Substitutions in a minibinder against holo-[acyl-carrier-protein] synthase

The target is holo-[acyl-carrier-protein] synthase.

Target sequence: MEIFGIGTDIIEISRIKKSLESDGFLRRIFTDNEIEYFESRGMKRESVAATFSAKEAISKAVGTGIRGFNFNDIEVLRDEKGRPYVIAHGNFKKLCSDNNICEIKVSLSHCREYAVANAMAITRSE

Starting binder sequence: DMDMKFLIIALRPFFDLKIHEDGTATINGVTFTFDELARIYDENFLDFLPFVDAVKEAVKAAQ

The two are predicted to dock like this:
Amino acid sequence: MEIFGIGTDIIEISRIKKSLESDGFLRRIFTDNEIEYFESRGMKRESVAATFSAKEAISKAVGTGIRGFNFNDIEVLRDEKGRPYVIAHGNFKKLCSDNNICEIKVSLSHCREYAVANAMAITRSE
Amino acid sequence: DMDMKFLIIALRPFFDLKIHEDGTATINGVTFTFDELARIYDENFLDFLPFVDAVKEAVKAAQ
């Protein structure tokens, strides 16, 4: 297996907080499952900002930024141990298939003012 | 570049935005080609919030 690419993103939580006041913006960026997760955690802005940052990092790891697919074609959920994992949908899933990307790993962190995410896209080896 | 359409729509909460079928967008009354917006996005390392800030400056400069 090979590393296809890596991506890093950092954002000011206060910048994304203002955008989250728009219900249309939230649903444009996040899937229903992501929104359900946020609601279950009290709609904490740090979790929302970290997930947004993860989508940015992932889009850079695949080399395109948000080009040719929607933000919500990238889905970032949590497993039973709280670890983030990535599900590809729509045009983003097609991009992953076309580039032989079999896995995308992510790591998220935040402090009071910032959220950061790292992503690594991995191809199948022969 | 039609691949930019998805990102440009995400600008809507920050601007008065109209997207045209000819590969241009009007942002707060200033018209940009998708190619110009792609260049701004690339210059800002594919980061959404710096891209928003750069578009704000480009609109301001044109007014």

All structures and binding effects described here come from computation and, however plausible, are predictions and not measurements.

(1) The first mutant of the starting binder is Phe14Asn + Phe48Lys. Phe14, in helix 1, only grazes target Ser19 and Phe25, while Phe48, in helix 3, rests against target Phe52 and Phe71 and hydrogen-bonds through its backbone to target Glu56. The mutant ranks far worse, leaving the starting design as the current lead. No reliable bound arrangement is predicted. Placing a charged lysine against the target's phenylalanines is probably costly, although its effect cannot be separated from that of Phe14Asn.

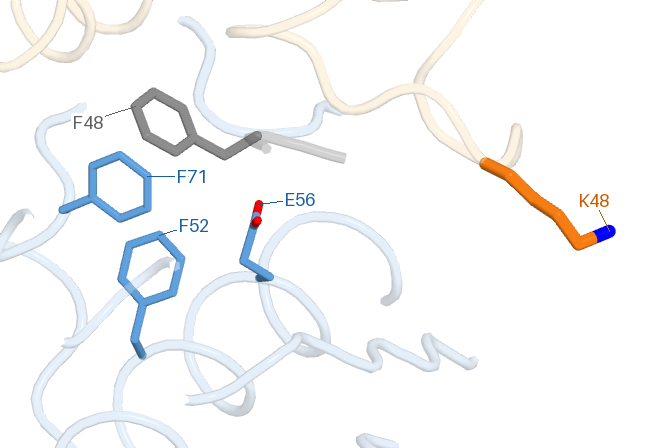
Phe48Lys is laid onto the earlier design's pose, with the old side chain in gray, the new one in orange and target Phe52, Glu56 and Phe71 in blue. Only one of the repeated predictions is pictured each time, with dashes for its possible hydrogen bonds; the text follows the consensus of the predictions, so the two can differ.

(2) Asp47Ala + Asp53Asn removes two negative charges from the binder. Asp47, in the loop before helix 3, forms a salt bridge with target Lys60 but lies near the like-charged target Asp9. Asp53, in helix 3, pairs with target Arg15. Computed binding goes down sharply, and the binder can no longer be placed with confidence. Neither replacement can form a salt bridge, which may explain the loss, but the share of each is unknown.

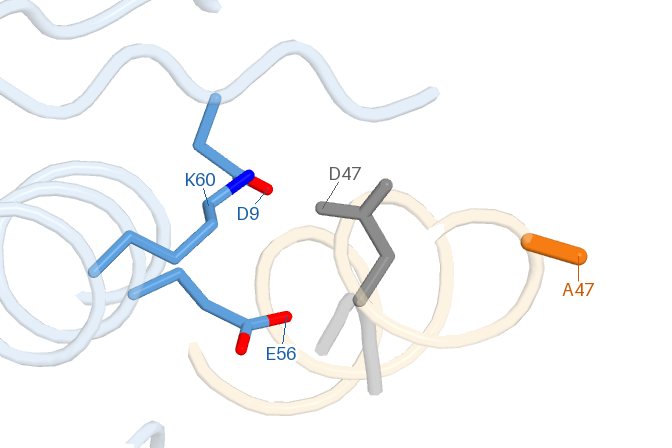
Asp47Ala is laid onto the earlier design's pose beside target Asp9, Glu56 and Lys60.

(3) Tyr41Val + Asp42Tyr alters neighbors in binder helix 2. Tyr41 lies against target Gly65 and hydrogen-bonds to the backbone of target Ile66, and Asp42 forms a salt bridge with target Arg67. The pair is strongly disfavored by the calculation, which yields no dependable complex. Valine lacks the reach and hydroxyl of tyrosine, and position 42 loses its charge, so both substitutions could loosen the hold on this target loop.

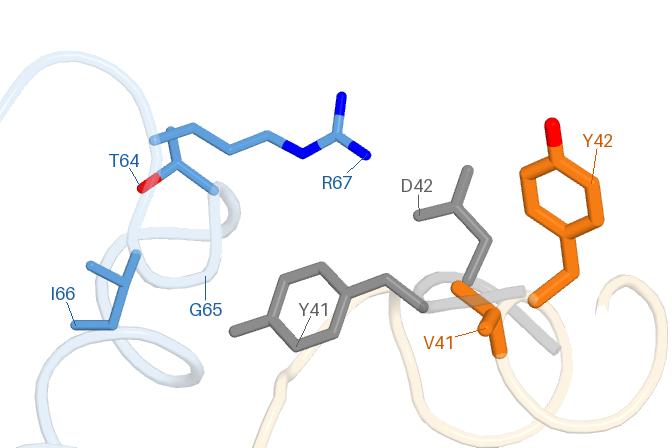
Tyr41Val + Asp42Tyr is shown with target Thr64, Gly65, Ile66 and Arg67.

(4) Asp42Gln alone replaces the binder's salt-bridge partner for target Arg67 with a neutral amide. The mutant ranks about level with the current lead and is not carried forward. Gln42 makes no persistent target contact, and the backbone hydrogen bond from binder Ala38 to Arg67 disappears. Meanwhile, binder Pro13 gains contact with target Gly24, and the backbone of binder Leu49 bonds to target Arg15. The salt bridge appears dispensable, or else these gains offset its loss.

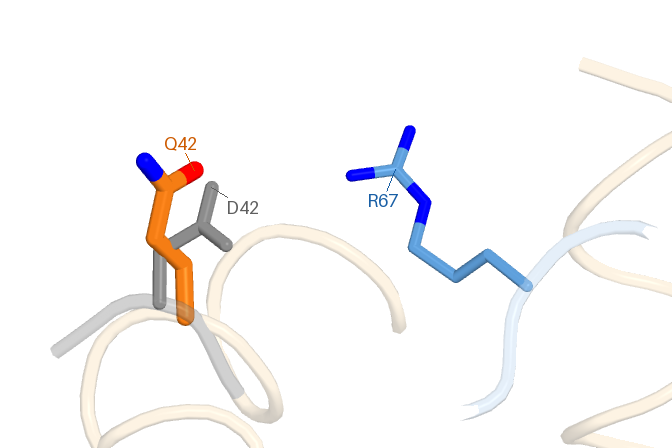
Asp42Gln is shown with target Arg67.

(5) Asp47Lys reverses the charge of the binder loop residue that pairs with target Lys60 and sits near target Asp9. This substitution is expected to reduce affinity greatly, and no clear binding mode emerges. Although a lysine might complement Asp9, it would also exchange attraction to Lys60 for repulsion, which seems to matter more.

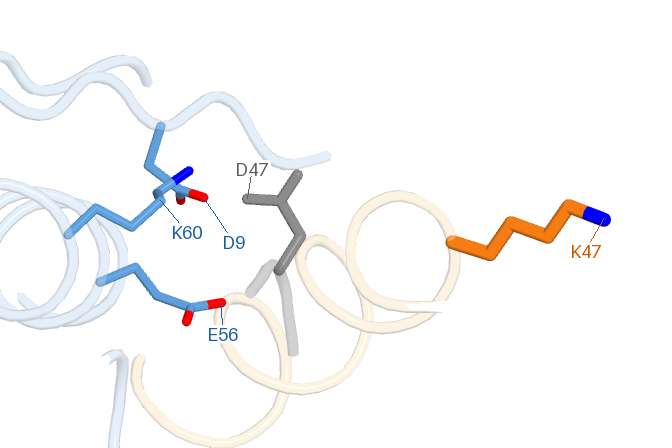
Asp47Lys is laid onto the earlier design's pose near target Asp9, Glu56 and Lys60.

(6) Leu46Pro changes the adjacent binder loop residue, which touches target Lys60 and Gly65. The mutant ranks worse, and its position on the target is uncertain. Proline restricts the backbone and has no amide hydrogen, so it may prevent the loop from taking the shape that fits this surface.

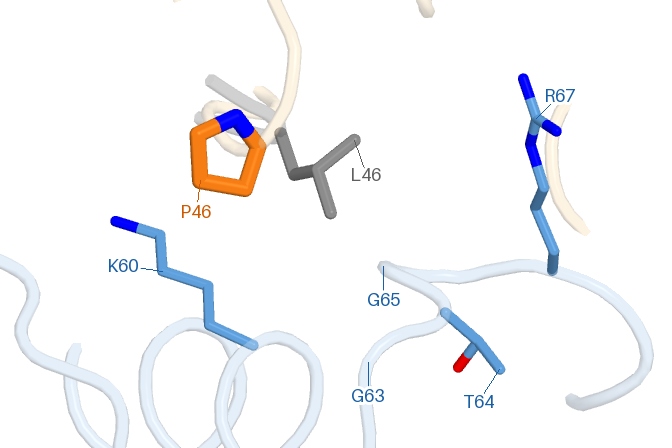
Leu46Pro is shown with target Lys60, Gly63, Thr64, Gly65 and Arg67.

(7) Asp47Asn puts a neutral side chain of similar size in place of the binder aspartate near target Lys60 and Asp9. Computed binding goes up, and this mutant becomes the current lead. Asn47 hydrogen-bonds to Lys60, and binder Pro13 gains contact with target Gly24. The amide probably relieves repulsion from Asp9 while keeping a polar link to Lys60, a combination that neither alanine nor lysine offers.

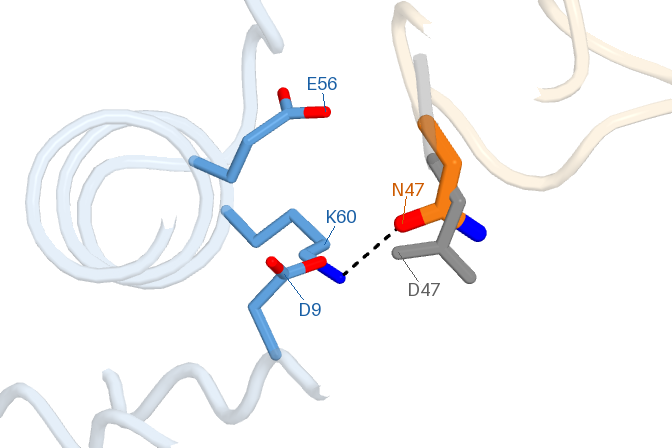
Asp47Asn is shown with target Asp9, Glu56 and Lys60.

(8) Leu7Arg replaces a leucine in binder helix 1 that nestles against target Ile66. The calculation heavily disfavors the mutant relative to the current lead and gives no trustworthy placement for it. A likely reason is that a hydrophobic contact with isoleucine cannot repay the cost of stripping water from a charged guanidinium group.

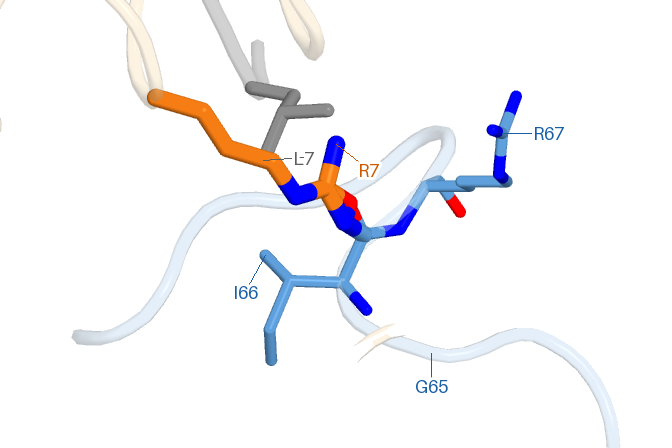
Leu7Arg is shown with target Gly65, Ile66 and Arg67.

(9) Asp53Glu lengthens, by one methylene group, the acidic side chain in binder helix 3 that pairs with target Arg15. The substitution is expected to reduce affinity and is not retained. Glu53 has no stable contact with the target despite keeping the negative charge. The salt bridge therefore seems to depend on the shorter, less flexible aspartate.

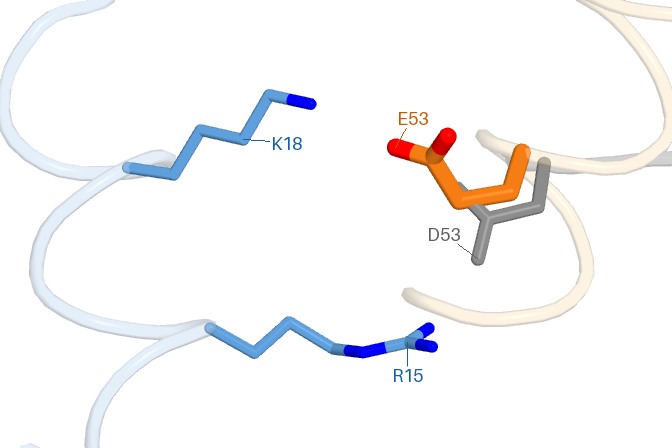
Asp53Glu is shown with target Arg15 and Lys18.

(10) Phe6Ser + Tyr41Ala removes two aromatic rings from the binder. Phe6, in helix 1, covers target Gly68, Phe69 and Asn70. In the current lead, Tyr41 contacts target Gly65 and Arg67 and bonds to the backbone of target Ile66. The mutant ranks far worse, with no well-defined complex. The small replacements probably leave much of this target loop uncovered, although neither is tested alone.

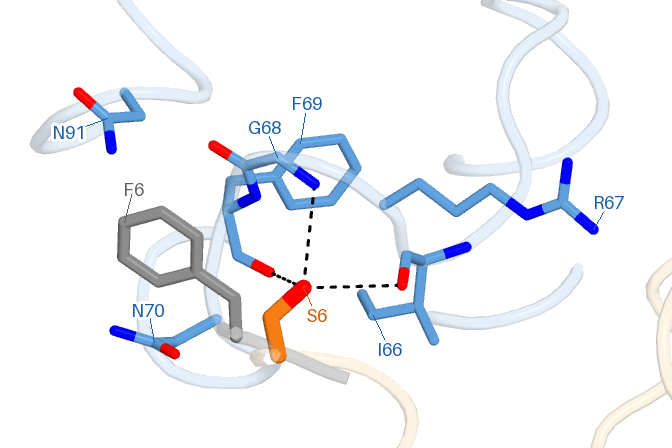
Phe6Ser is shown with target Ile66, Arg67, Gly68, Phe69, Asn70 and Asn91.

(11) Ala38Trp introduces a large ring in binder helix 2, where alanine only brushes target Arg67. Computed binding goes down, so the current lead stands. Trp38 does settle against Arg67, but binder Asp3 and Tyr41 lose their contacts with that residue, and the main-chain hydrogen bond between Asp3 and target Gly68 is also lost. The added bulk appears to displace interactions worth more than the one it supplies.

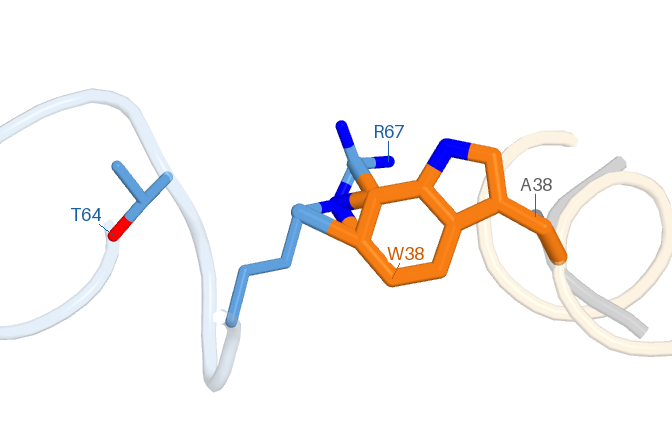
Ala38Trp is shown with target Thr64 and Arg67.

(12) Tyr41Ala + Leu49Phe shrinks one binder side chain and enlarges another. Tyr41 engages target Gly65, Ile66 and Arg67, while Leu49, in helix 3, lies against target Arg15 and Phe52. The combination is disfavored by the calculation and is not kept. Phe49 preserves the leucine's contacts and also reaches target Ile16, Ser19 and Phe25, but Ala41 has no lasting contact, and binder Asp3 loses touch with target Arg67. Loss of the tyrosine plausibly outweighs the wider packing, and the effect of Leu49Phe alone remains unknown.

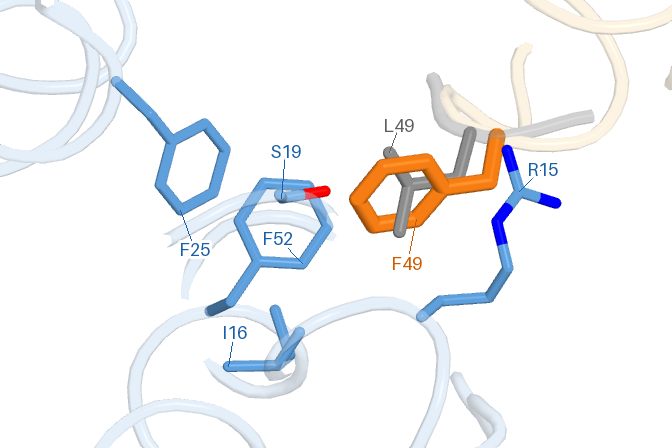
Leu49Phe is shown with target Arg15, Ile16, Ser19, Phe25 and Phe52.

(13) Asp3Arg reverses a charge near the start of binder helix 1, where Asp3 touches target Arg67 and Gly68 and shares a main-chain hydrogen bond with Gly68. The mutant is favored by the calculation and takes over as the current lead, retaining Asn47. Arg3 makes the same contacts as the aspartate, so these do not explain the gain. Nor would simple charge pairing suggest it, since the neighboring target Arg67 is also positive.

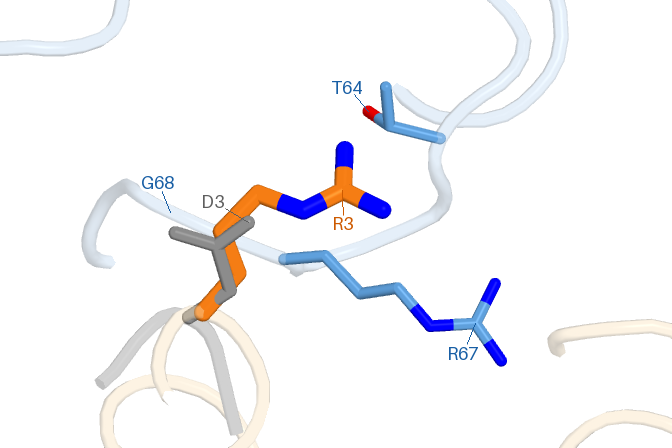
Asp3Arg is shown with target Thr64, Arg67 and Gly68.

(14) Tyr41Trp enlarges the binder ring that lies on target Gly65 and Arg67 and bonds to the backbone of target Ile66. Computed binding goes down steeply, and the prediction settles on no convincing complex. Aromatic character alone is apparently insufficient here. The indole lacks the tyrosine hydroxyl and may be too broad to fit against the loop.

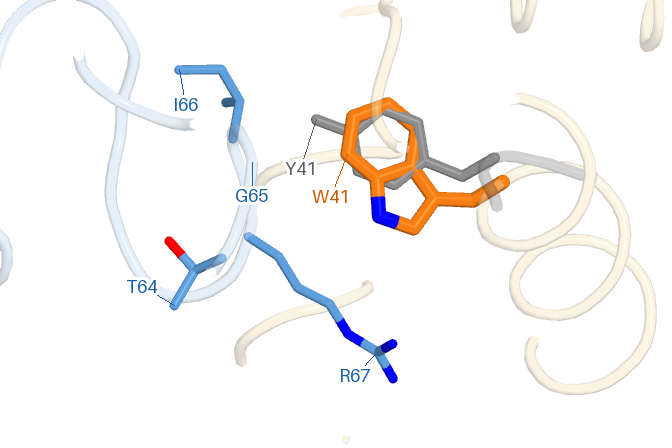
Tyr41Trp is shown with target Thr64, Gly65, Ile66 and Arg67.

(15) Ile9Arg + Phe45Gly replaces two hydrophobic binder residues. Ile9, in helix 1, makes only glancing contact with target Arg28, as does the loop residue Phe45 with target Lys60. The pair is expected to enhance affinity, and both substitutions join Arg3 and Asn47 in the current lead. Arg9 forms a backbone hydrogen bond to Arg28, and binder Arg12 now rests against that residue too, while Gly45 still hardly reaches Lys60. A closer fit around Arg28 or a more flexible binder loop could be responsible, but neither substitution can be credited separately.

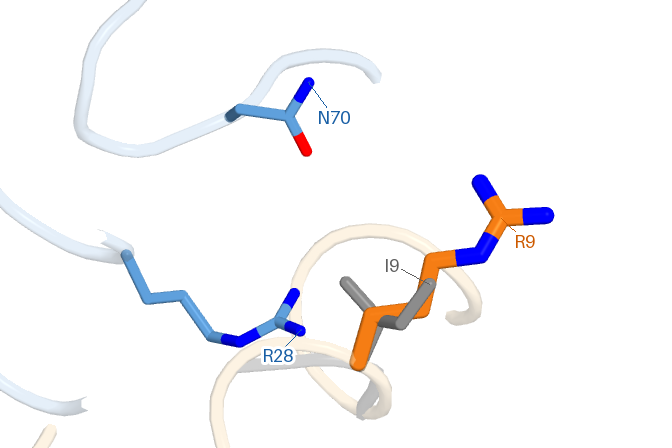
Ile9Arg is shown with target Arg28 and Asn70.

(16) Phe6Pro + Leu46Gly changes the binder helix 1 residue that covers target Gly68, Phe69 and Asn70, along with the loop leucine that touches target Gly65. Computed binding is essentially unchanged, and the current lead is kept. Pro6 contacts the same target residues as the phenylalanine, Gly46 only skims target Glu56 and Lys60, and binder Arg12 loses its packing against target Arg28. Neither large side chain seems essential in this background, although opposing effects could cancel. The tolerance of glycine at position 46 is consistent with Leu46Pro having suffered from backbone restriction.

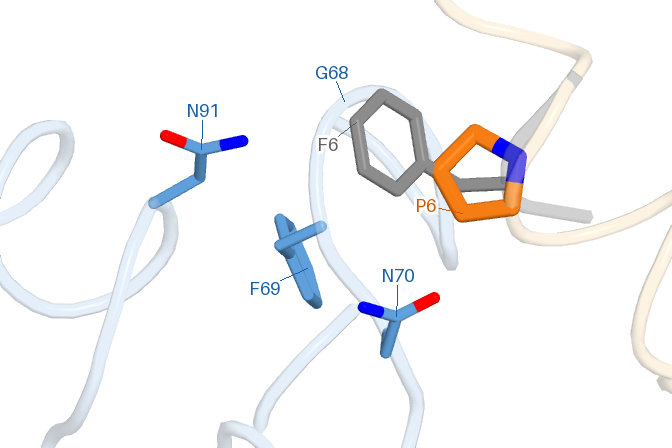
Phe6Pro is shown with target Gly68, Phe69, Asn70 and Asn91.

The best design overall is mutant 15, which carries Asp3Arg + Ile9Arg + Phe45Gly + Asp47Asn. It ranks far better than the starting design, and its interface is predicted with confidence.

Final binder sequence: DMRMKFLIRALRPFFDLKIHEDGTATINGVTFTFDELARIYDENGLNFLPFVDAVKEAVKAAQ

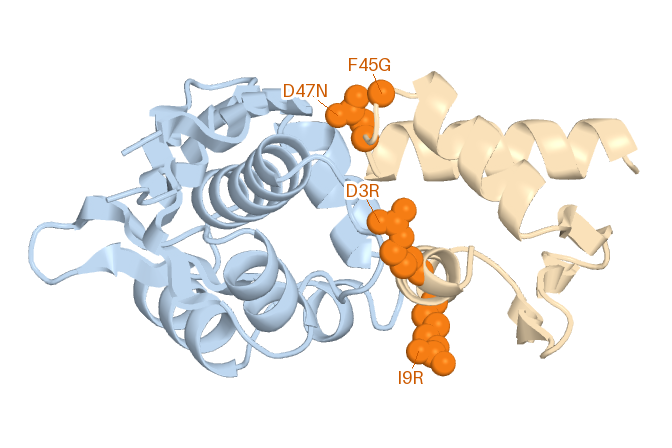
The whole final complex is shown with the target in pale blue, the binder in pale orange and the side chains that differ from the start as orange spheres.

Taken together, the predictions favor a binder that holds the target loop from Gly65 to Phe71 and covers the nearby hydrophobic surface. On the binder, this calls for tyrosine at position 41, bonded to the backbone of target Ile66, and a nonpolar residue such as leucine at position 7. Binder Phe48 on target Phe52 and Phe71, and binder Phe14 on target Phe25, appear worth keeping, although they are only tested together. Binder Ala10, Pro13 and Leu49 add further packing, and position 6 can contact the target loop as either phenylalanine or proline.

Among the binder's polar positions, the predictions favor neutral asparagine at 47, near target Lys60 and Asp9, and the short aspartate at 53, opposite target Arg15. They also favor Arg3, for reasons the contacts do not reveal, and Arg9 together with Gly45, whereas the charge at 42 appears optional. They disfavor arginine at 7, lysine at 47, proline at 46, glutamate at 53 and tryptophan at 38 or 41, as well as every tested combination that shrinks Tyr41.